User: Which surface of ribosome-binding factor A does this 64-residue minibinder cover?

Target: MGKTAGKMPSQRQLRVAEEIRHALVNIFQRGELRDPQLANISVTVSEVRVSPDLKKAIAFVTPFGGGEAEPLITAMGRATPFIRHRLGQELTLKFVPTISFQADHSFDYAERISEVLRSAVSGSKR

Starting binder: QPLISFNYPELEKIAQKIVEYIKKNPNASKKELIEAAEKLAESFPYPKERKLLIQPFKKVLEEQ

Folding the sequences together gives this model.
């Protein structure tokens, strides 16, 4: 599945990413995180991406109910050593990737892009 | 800039190229505009970034 850009994720990257996404969902649903900011919050894991060498992963997350993302990301940062340990128990991978968490800001980005494009389409006098 | 991160500056850069295409092609049809935007969006390896360009653009064009 390689394309001319050489940037497309491999089948192995996609498979490992989906395994991590499923494992993260299970870890969060079981309520094993002790952090008070995480214990009572449902977290959506919208996407996981894994580096080509399979050593790094990024999970994109949002809080259920649309709360502030920054406290969630900070709390997940504190919980990362525990989460990585649990991933090692859930996954069949030889090496567990270093994992980090980013807020999924897709809605905010889509609004900003729409504004830029709408201005251009309106200004073109079609 | 790791390949796996979400790269908002690059997303904005491609959006501006779409803007330039619109300005240079005042007679282009909506279909032609969408096809050009899709081609520019091919620079992103992940569907998430491509959708964030193309879906809003299609919606904006429908408002016309």
């Amino acid at each position: 599945m390689g394309k001319t850009a050489g940037k497309m994720p491999s089948q192995r990257q996609l498979r490992v990413a989906e395994e991590i996404r499923h494992a993260l969902v299970n870890i969060f649903q079981r309520g094993e995180l002790r952090d008070p900011q995480l214990a009572n919050i449902s977290v959506t894991v919208s996407e996981v991406r894994v580096s080509p060498d399979l050593k790094k992963a990024i999970a994109f997350v949002t809080p259920f109910g649309g709360g502030e993302a920054e406290p969630l990301i900070t709390a997940m940062g504190r919980a990362t050593p525990f989460i990585r340990h649990r991933l090692g128990q859930e996954l069949t991978l030889k090496f567990v990737p270093t994992i980090s968490f980013q807020a999924d800001h897709s809605f905010d980005y889509a609004e900003r892009i729409s504004e830029v494009l709408r201005s251009a389409v309106s200004g073109s006098k079609r | 800039q790791p390949l796996i991160s979400f790269n908002y500056p690059e997303l904005e850069k491609i959006a501006q190229k779409i803007v330039e295409y619109i300005k240079k092609n005042p007679n282009a049809s909506k279909k032609e505009l969408i096809e050009a935007a899709e081609k520019l969006a091919e620079s992103f390896p992940y569907p998430k970034e491509r959708k964030l360009l193309i879906q809003p653009f299609k919606k904006v064009l429908e408002e016309q």

Reply: It covers the target's C-terminal helix, from Ser106 to Val121, and the neighbouring strands bearing Glu47, Arg49, Ile58 and Phe60. All structures and binding outcomes here are computed, not measured.

User: Could P45L/Q64N cost the binder some of its grip?

Reply: Yes, the predicted grip loosens greatly. Binder Pro45 rests against target Lys7 and Met8, and binder Gln64 against target Val121. The mutant cannot be placed reliably, so its contacts offer no explanation.

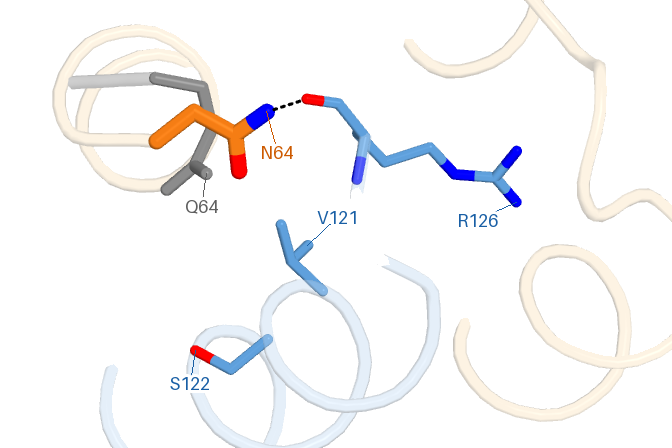
Q64N beside target Val121, Ser122 and Arg126, with the old side chain gray, the new orange and the target blue. Each close-up shows one of several predicted models, with close polar atoms joined by dashes; a bond that most other predictions lack is treated as absent in the text.

User: How should I4D/Y8F rank against the parent sequence?

Reply: Below it in predicted binding. Binder Ile4 nestles among target Arg49, Val50, Ser51 and Ile58, whereas aspartate only grazes Ile58. Binder Phe8 lacks the hydroxyl and loses tyrosine's hydrogen bond to target Arg112. Either loss could matter.

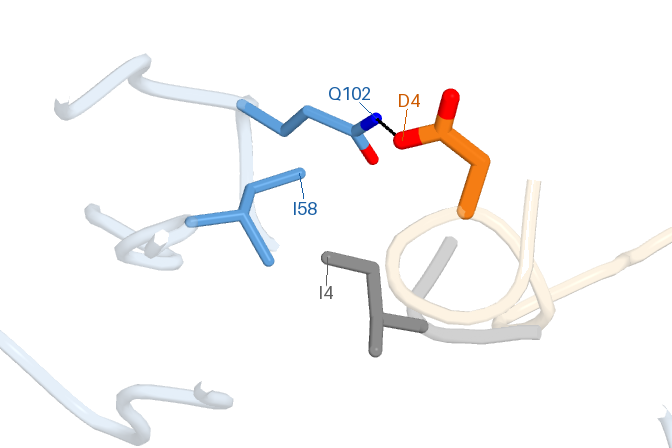
I4D near target Ile58 and Gln102, with the old binder laid onto the new pose.

User: What is Y8M/R50D likely to do to binding?

Reply: Likely diminish it sharply, by prediction. Binder Met8 keeps target Tyr109 but loses Arg112, and binder Asp50 gives up a faint contact with target Met8. Binder Ile4 also loses its backbone hydrogen bond to target Arg49, suggesting that the disturbance spreads.

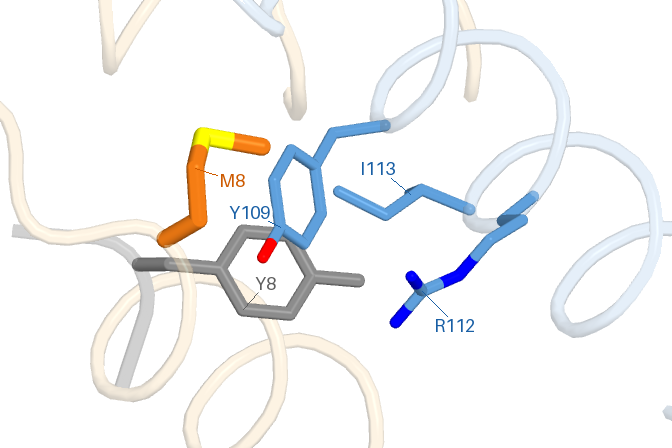
Y8M beside target Tyr109, Arg112 and Ile113.

User: Does I4T/Y8K weaken the interaction?

Reply: Yes, it weakens the modelled interaction. Neither new residue stays in touch with the target. Small, polar threonine and charged lysine are probably poor replacements for the broad nonpolar surfaces that meet the target's strands and its Tyr109.

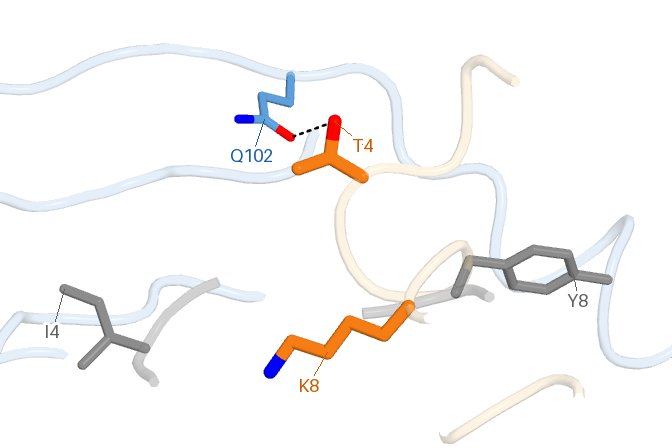
I4T/Y8K with target Gln102, the old binder overlaid on the new pose.

User: Will P45R/P56D let the binder engage more strongly?

Reply: No, far less strongly, as computed. The binder's prolines meet target Lys7 and Met8 at one site and Ser114 at the other. Both become charged, but without a dependable pose the cause stays open.

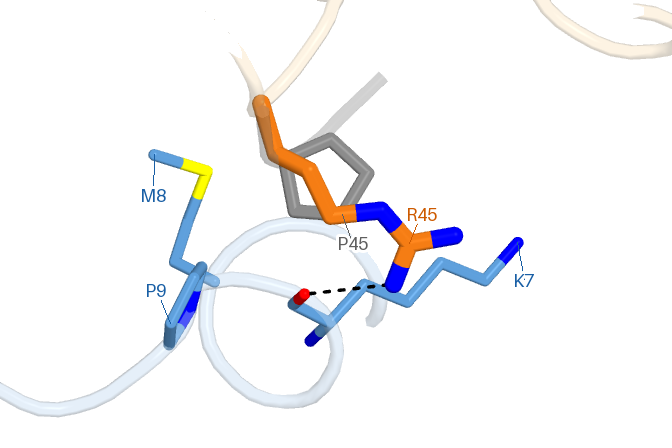
P45R beside target Lys7, Met8 and Pro9.

User: Suppose I18L/E49G is present. Is this a poorer binder?

Reply: Yes, a much poorer one is predicted, with no trustworthy placement. Binder Ile18 normally touches target Leu117, and binder Glu49 forms a salt bridge with target Arg49. Glycine removes that charge and may destabilize the helix, though the two substitutions are not separated.

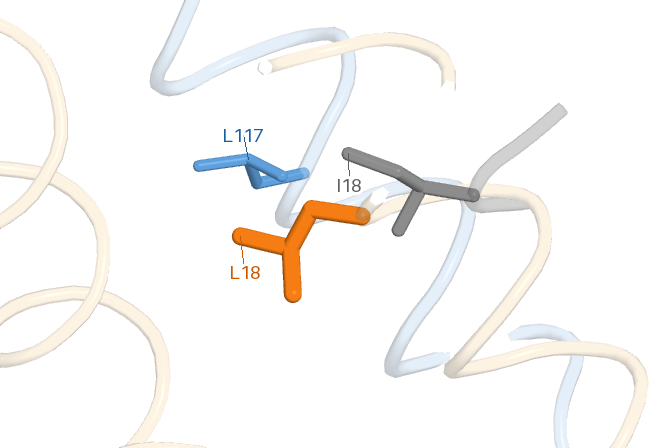
I18L beside target Leu117.

User: Could L33W/F57Y loosen the binder's hold?

Reply: Yes, the predicted hold loosens. Binder Trp33 reaches target Ser124 where leucine only brushes Arg126, and binder Tyr57 keeps phenylalanine's contact with target Leu117. These contacts do not explain the decline.

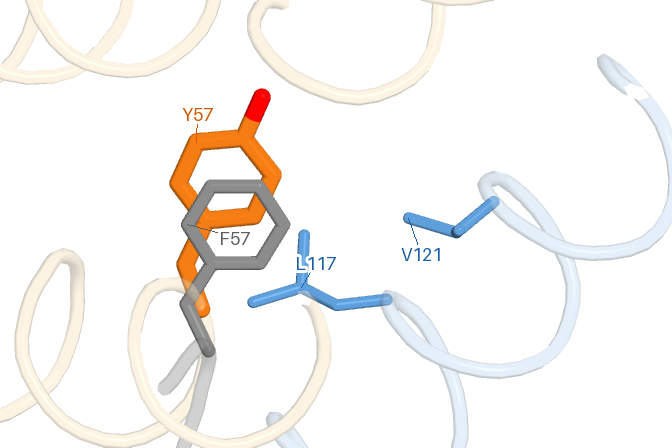
F57Y beside target Leu117 and Val121.

User: Where does F6W/F57V rank?

Reply: About level with the parent sequence in predicted binding, and it is not kept. Binder Trp6 retains target Phe60 and trades Tyr109 for Asp104, His105 and Ser106, while binder Val57 still meets target Leu117. The new packing may offset polar contacts lost by binder Ile4 and Lys48.

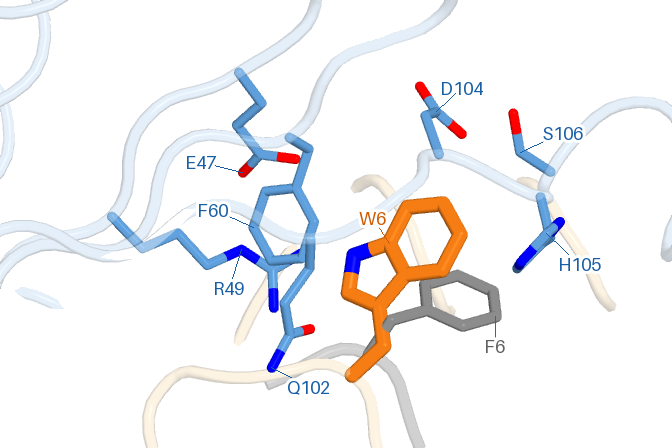
F6W among target Glu47, Arg49, Phe60, Asp104, His105 and Ser106.

User: What is the likely effect of S5G/P9A?

Reply: Likely nothing, by prediction, so the parent sequence stays. Binder Gly5 skims target Arg49, Ile58 and Gln102 just as serine does, and binder position 9 makes no lasting contact either way.

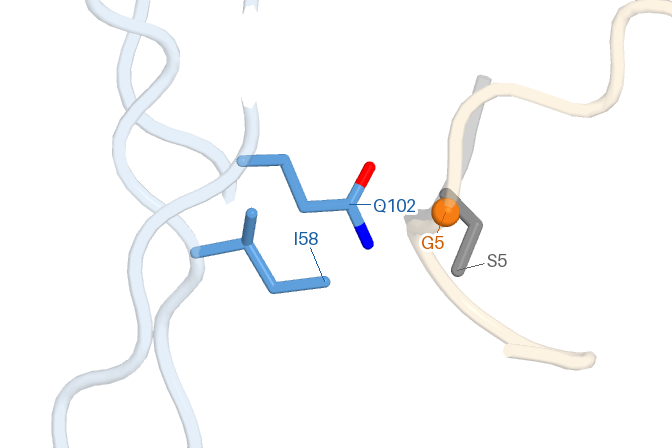
S5G near target Ile58 and Gln102.

User: Does S5Q/L53M weaken the interaction?

Reply: Yes, the computed interaction weakens. Binder Gln5 settles on target Ile58 while binder Ile4 loses target Ile58 and Ser51, suggesting an unfavorable loop rearrangement despite new contacts from binder Leu3. Binder Met53 also loses leucine's light touch on target Ile113 and Leu117.

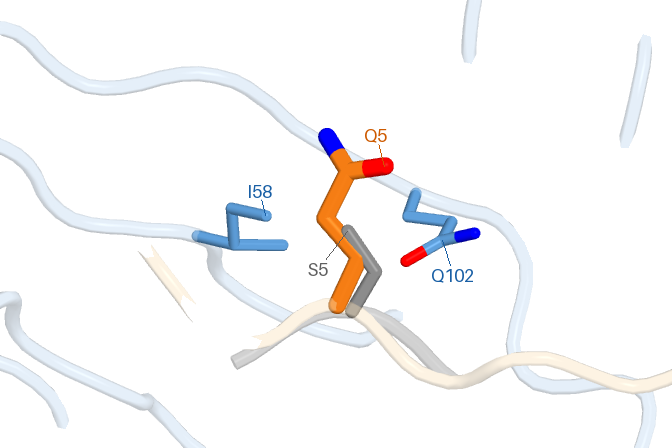
S5Q near target Ile58 and Gln102.

User: Will K23R/P56S make the binder engage more strongly?

Reply: Yes, more strongly in the prediction, and this mutant becomes the parent sequence. Binder Arg23 just reaches target Ala120. Binder Ser56 exchanges proline's packing against target Ser114 for light contacts along that helix. Binder Tyr8 and Ala15 gain target Ile113, and binder Val19 gains target Val116, although binder Lys48 loses polar contacts. Removing a proline from the third helix may let the helices seat better, but neither substitution is tested alone.

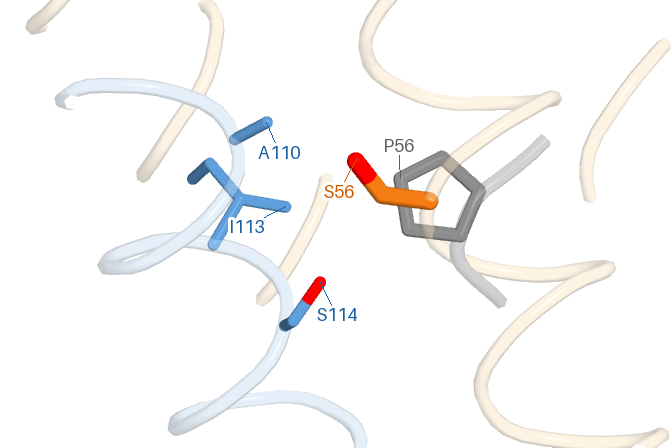
P56S beside target Ala110, Ile113 and Ser114.

User: Suppose Y46E/S56T is added. Does the binder get poorer?

Reply: Yes, far poorer, as modelled. Binder Glu46 forms a salt bridge with target Arg49, but loses tyrosine's contact with target Pro9 and approaches target Glu47, which probably repels it. Binder Thr56 leans on target Ile113 and Ser114, while binder Ile4 loses much of its strand packing.

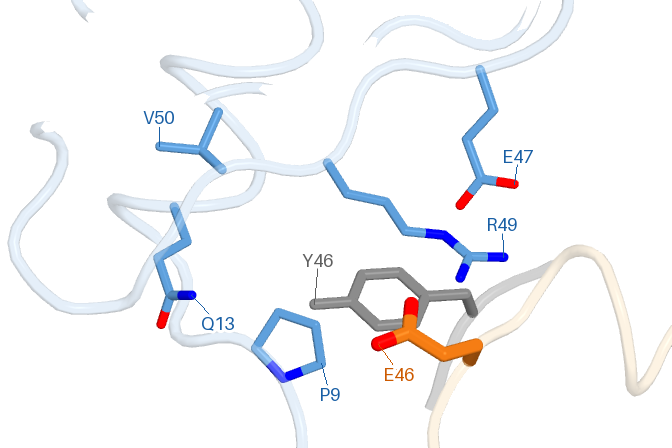
Y46E among target Pro9, Gln13, Glu47, Arg49 and Val50.

User: Could I4W/Y8E cost some grip?

Reply: Yes, the predicted grip loosens greatly. Binder Trp4 leaves isoleucine's site for target Pro52, perhaps because it is too large. Binder Glu8 pairs with target Arg112 but loses Ile113, so the added salt bridge does not rescue this mutant.

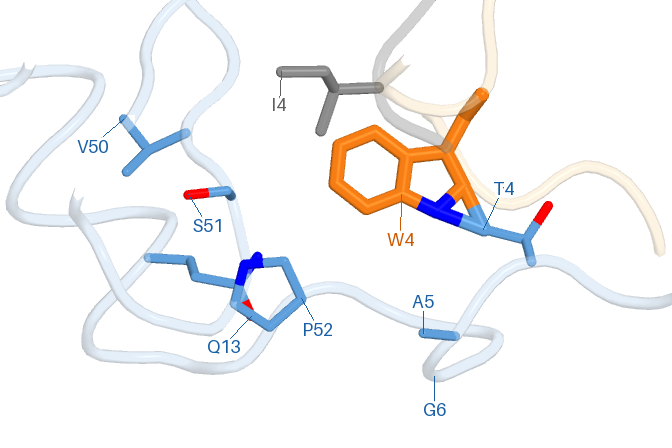
I4W near target Gln13, Val50, Ser51 and Pro52.

User: How should L52V/F57W rank?

Reply: Above the parent sequence in predicted binding, so both substitutions carry forward. Binder Val52 keeps target Ser106, Tyr109 and Ala110 but releases Ile113. Binder Ser56 now meets that isoleucine and hydrogen-bonds to the backbone of target Ala110, possibly because valine leaves room. Binder Trp57 spans target Leu117 and Val121, the latter no longer touched by binder Leu61. Either change could supply the gain.

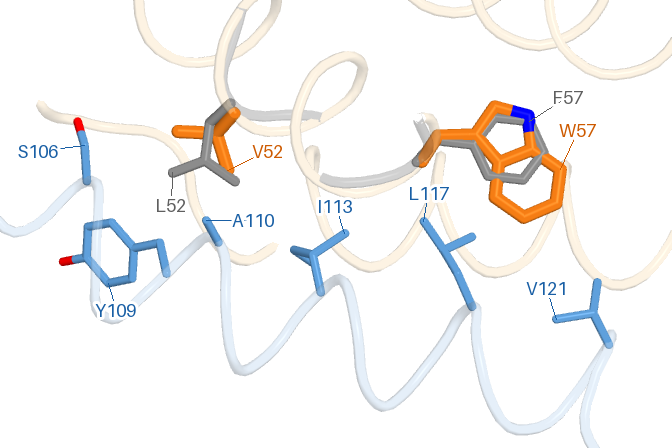
L52V/F57W along target Ser106, Tyr109, Ala110, Ile113, Leu117 and Val121.

User: What is L11M/A15L likely to do?

Reply: Likely diminish predicted binding severely. Binder Leu15 reaches beyond target Ile113 to Val116 and Leu117, but binder Met11 only grazes target Ile113, the pose shifts, and binder Ile4 loses strand contacts. Extra bulk between the helices may lever the binder out of position.

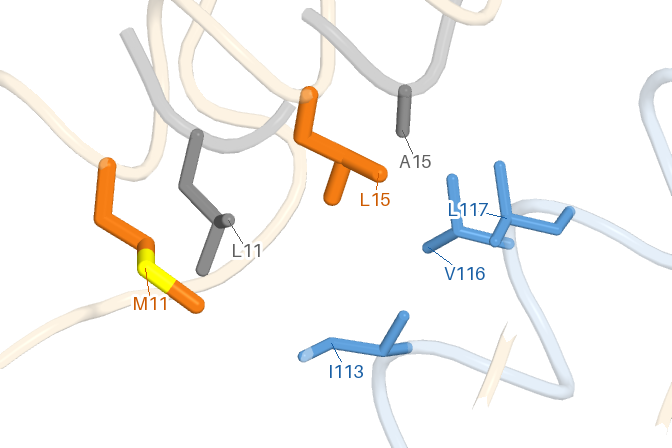
L11M/A15L beside target Ile113, Val116 and Leu117.

User: Does A15S/V19F weaken the interaction?

Reply: Yes, it greatly weakens the predicted interaction, and no reliable pose emerges. Binder Ala15 and Val19 face target Ile113 and Ala120, respectively. A hydroxyl may be unwelcome at the first site, and a ring too large at the second.

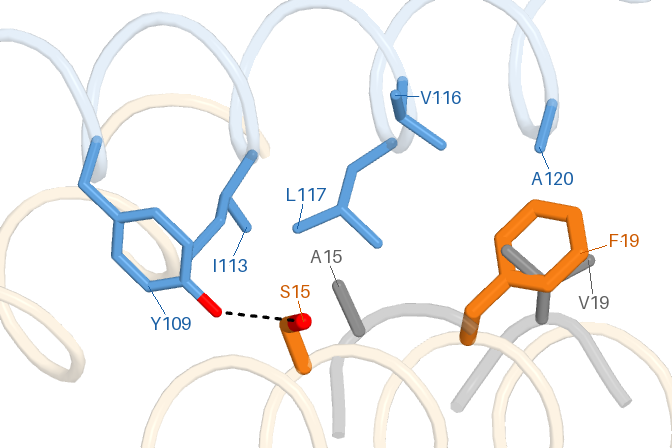
A15S/V19F with target Tyr109, Ile113, Val116, Leu117 and Ala120.

User: Will V19F/V60L let it engage more strongly?

Reply: No, much less strongly by prediction, again without a credible placement. Binder Val60 fits among target Ser114, Leu117, Arg118 and Val121, where leucine might crowd. Binder Phe19 appears in this mutant and the previous one, making it a suspect, though it is never isolated.

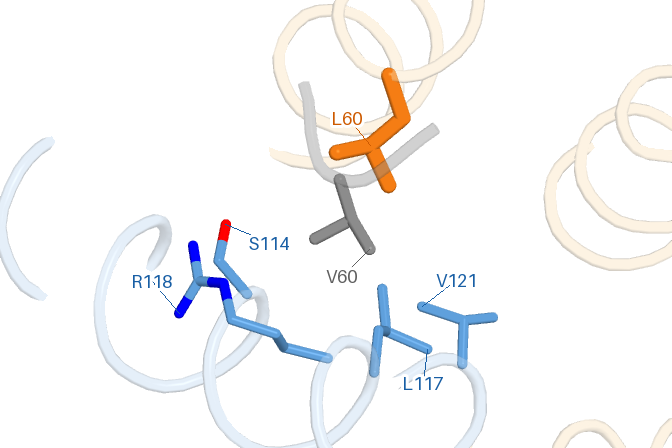
V60L among target Ser114, Leu117, Arg118 and Val121, with the mutant laid onto the earlier pose.

User: Suppose it carries K48M/W57L. Is it a poorer binder?

Reply: No, a better one is predicted, and it becomes the parent sequence. Binder Met48 gives up lysine's hydrogen bond to target Ser46 and salt bridge with Asp104, yet still lies against target Glu47, Phe60 and Asp104. An uncharged chain may be easier to bury there. Binder Leu57 keeps target Leu117 and releases Val121, while binder Val19 gains target Leu117. The credit cannot be divided.

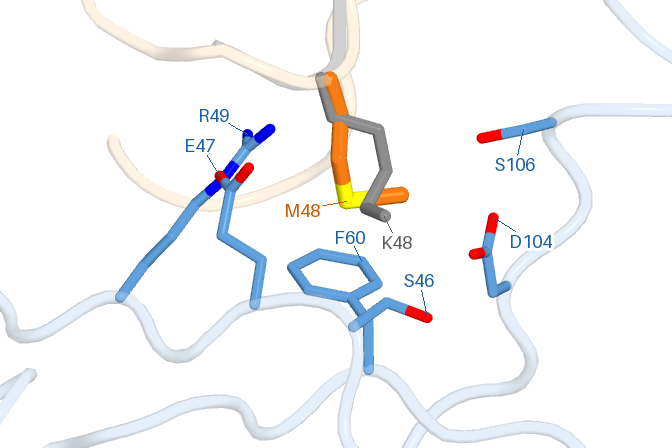
K48M among target Ser46, Glu47, Arg49, Phe60, Asp104 and Ser106.

User: Could P47E/E62A loosen the grip?

Reply: No, the predicted grip stays about as before, and the mutant is not kept. At binder position 47, glutamate only brushes the target's Glu47, against which proline rests. Binder position 62 has no stable target contact with either side chain.

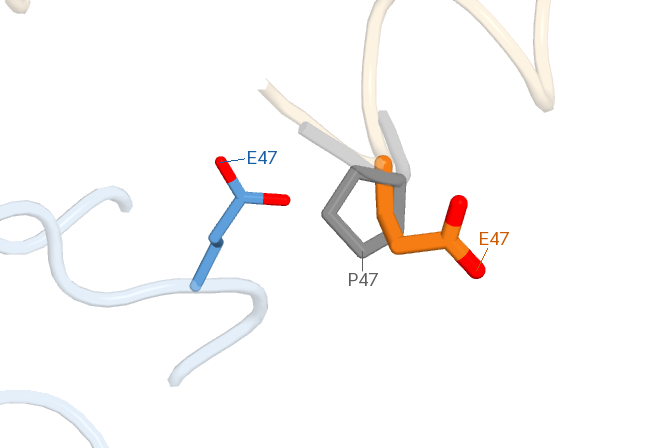
P47E beside target Glu47.

User: Which design is best overall?

Reply: The one carrying K23R/K48M/L52V/P56S/F57L relative to the start. It is predicted to bind far better, with a confidently modelled interface.

Final binder: QPLISFNYPELEKIAQKIVEYIRKNPNASKKELIEAAEKLAESFPYPMERKVLIQSLKKVLEEQ

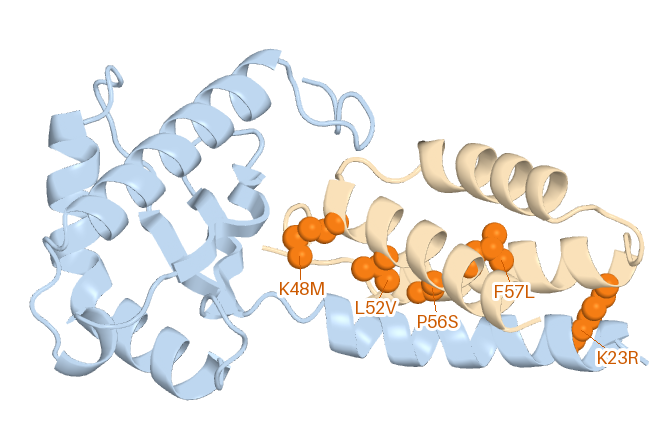
The final complex, with the target pale blue, the binder pale orange and side chains that differ from the start as orange spheres.

User: What does this target want from a binder?

Reply: The predictions favor closely fitted, largely nonpolar packing on both its strands and its helix, though paired substitutions make each position's preference an inference.

On the strand side, they favor a mid-sized hydrophobe, binder Ile4, against target Val50 and Ile58, and uncharged binder Met48 against target Phe60. Binder Tyr46 and Glu49 give target Arg49 a ring and a salt bridge.

Along the helix, binder Tyr8 covers target Tyr109, Arg112 and Ile113. Binder Leu11, Ala15, Ile18, Val19, Val52 and Val60 supply compact aliphatic surfaces, binder Ser56 offers a hydrogen bond, and binder position 57 meets target Leu117 without needing a ring.

The predictions argue against polar or oversized residues at binder position 4, replacing its Tyr8 or Pro45, added bulk at its positions 15 and 19, and an acid at its position 46. New local contacts tend not to pay when binder Ile4 loses its packing on the strands.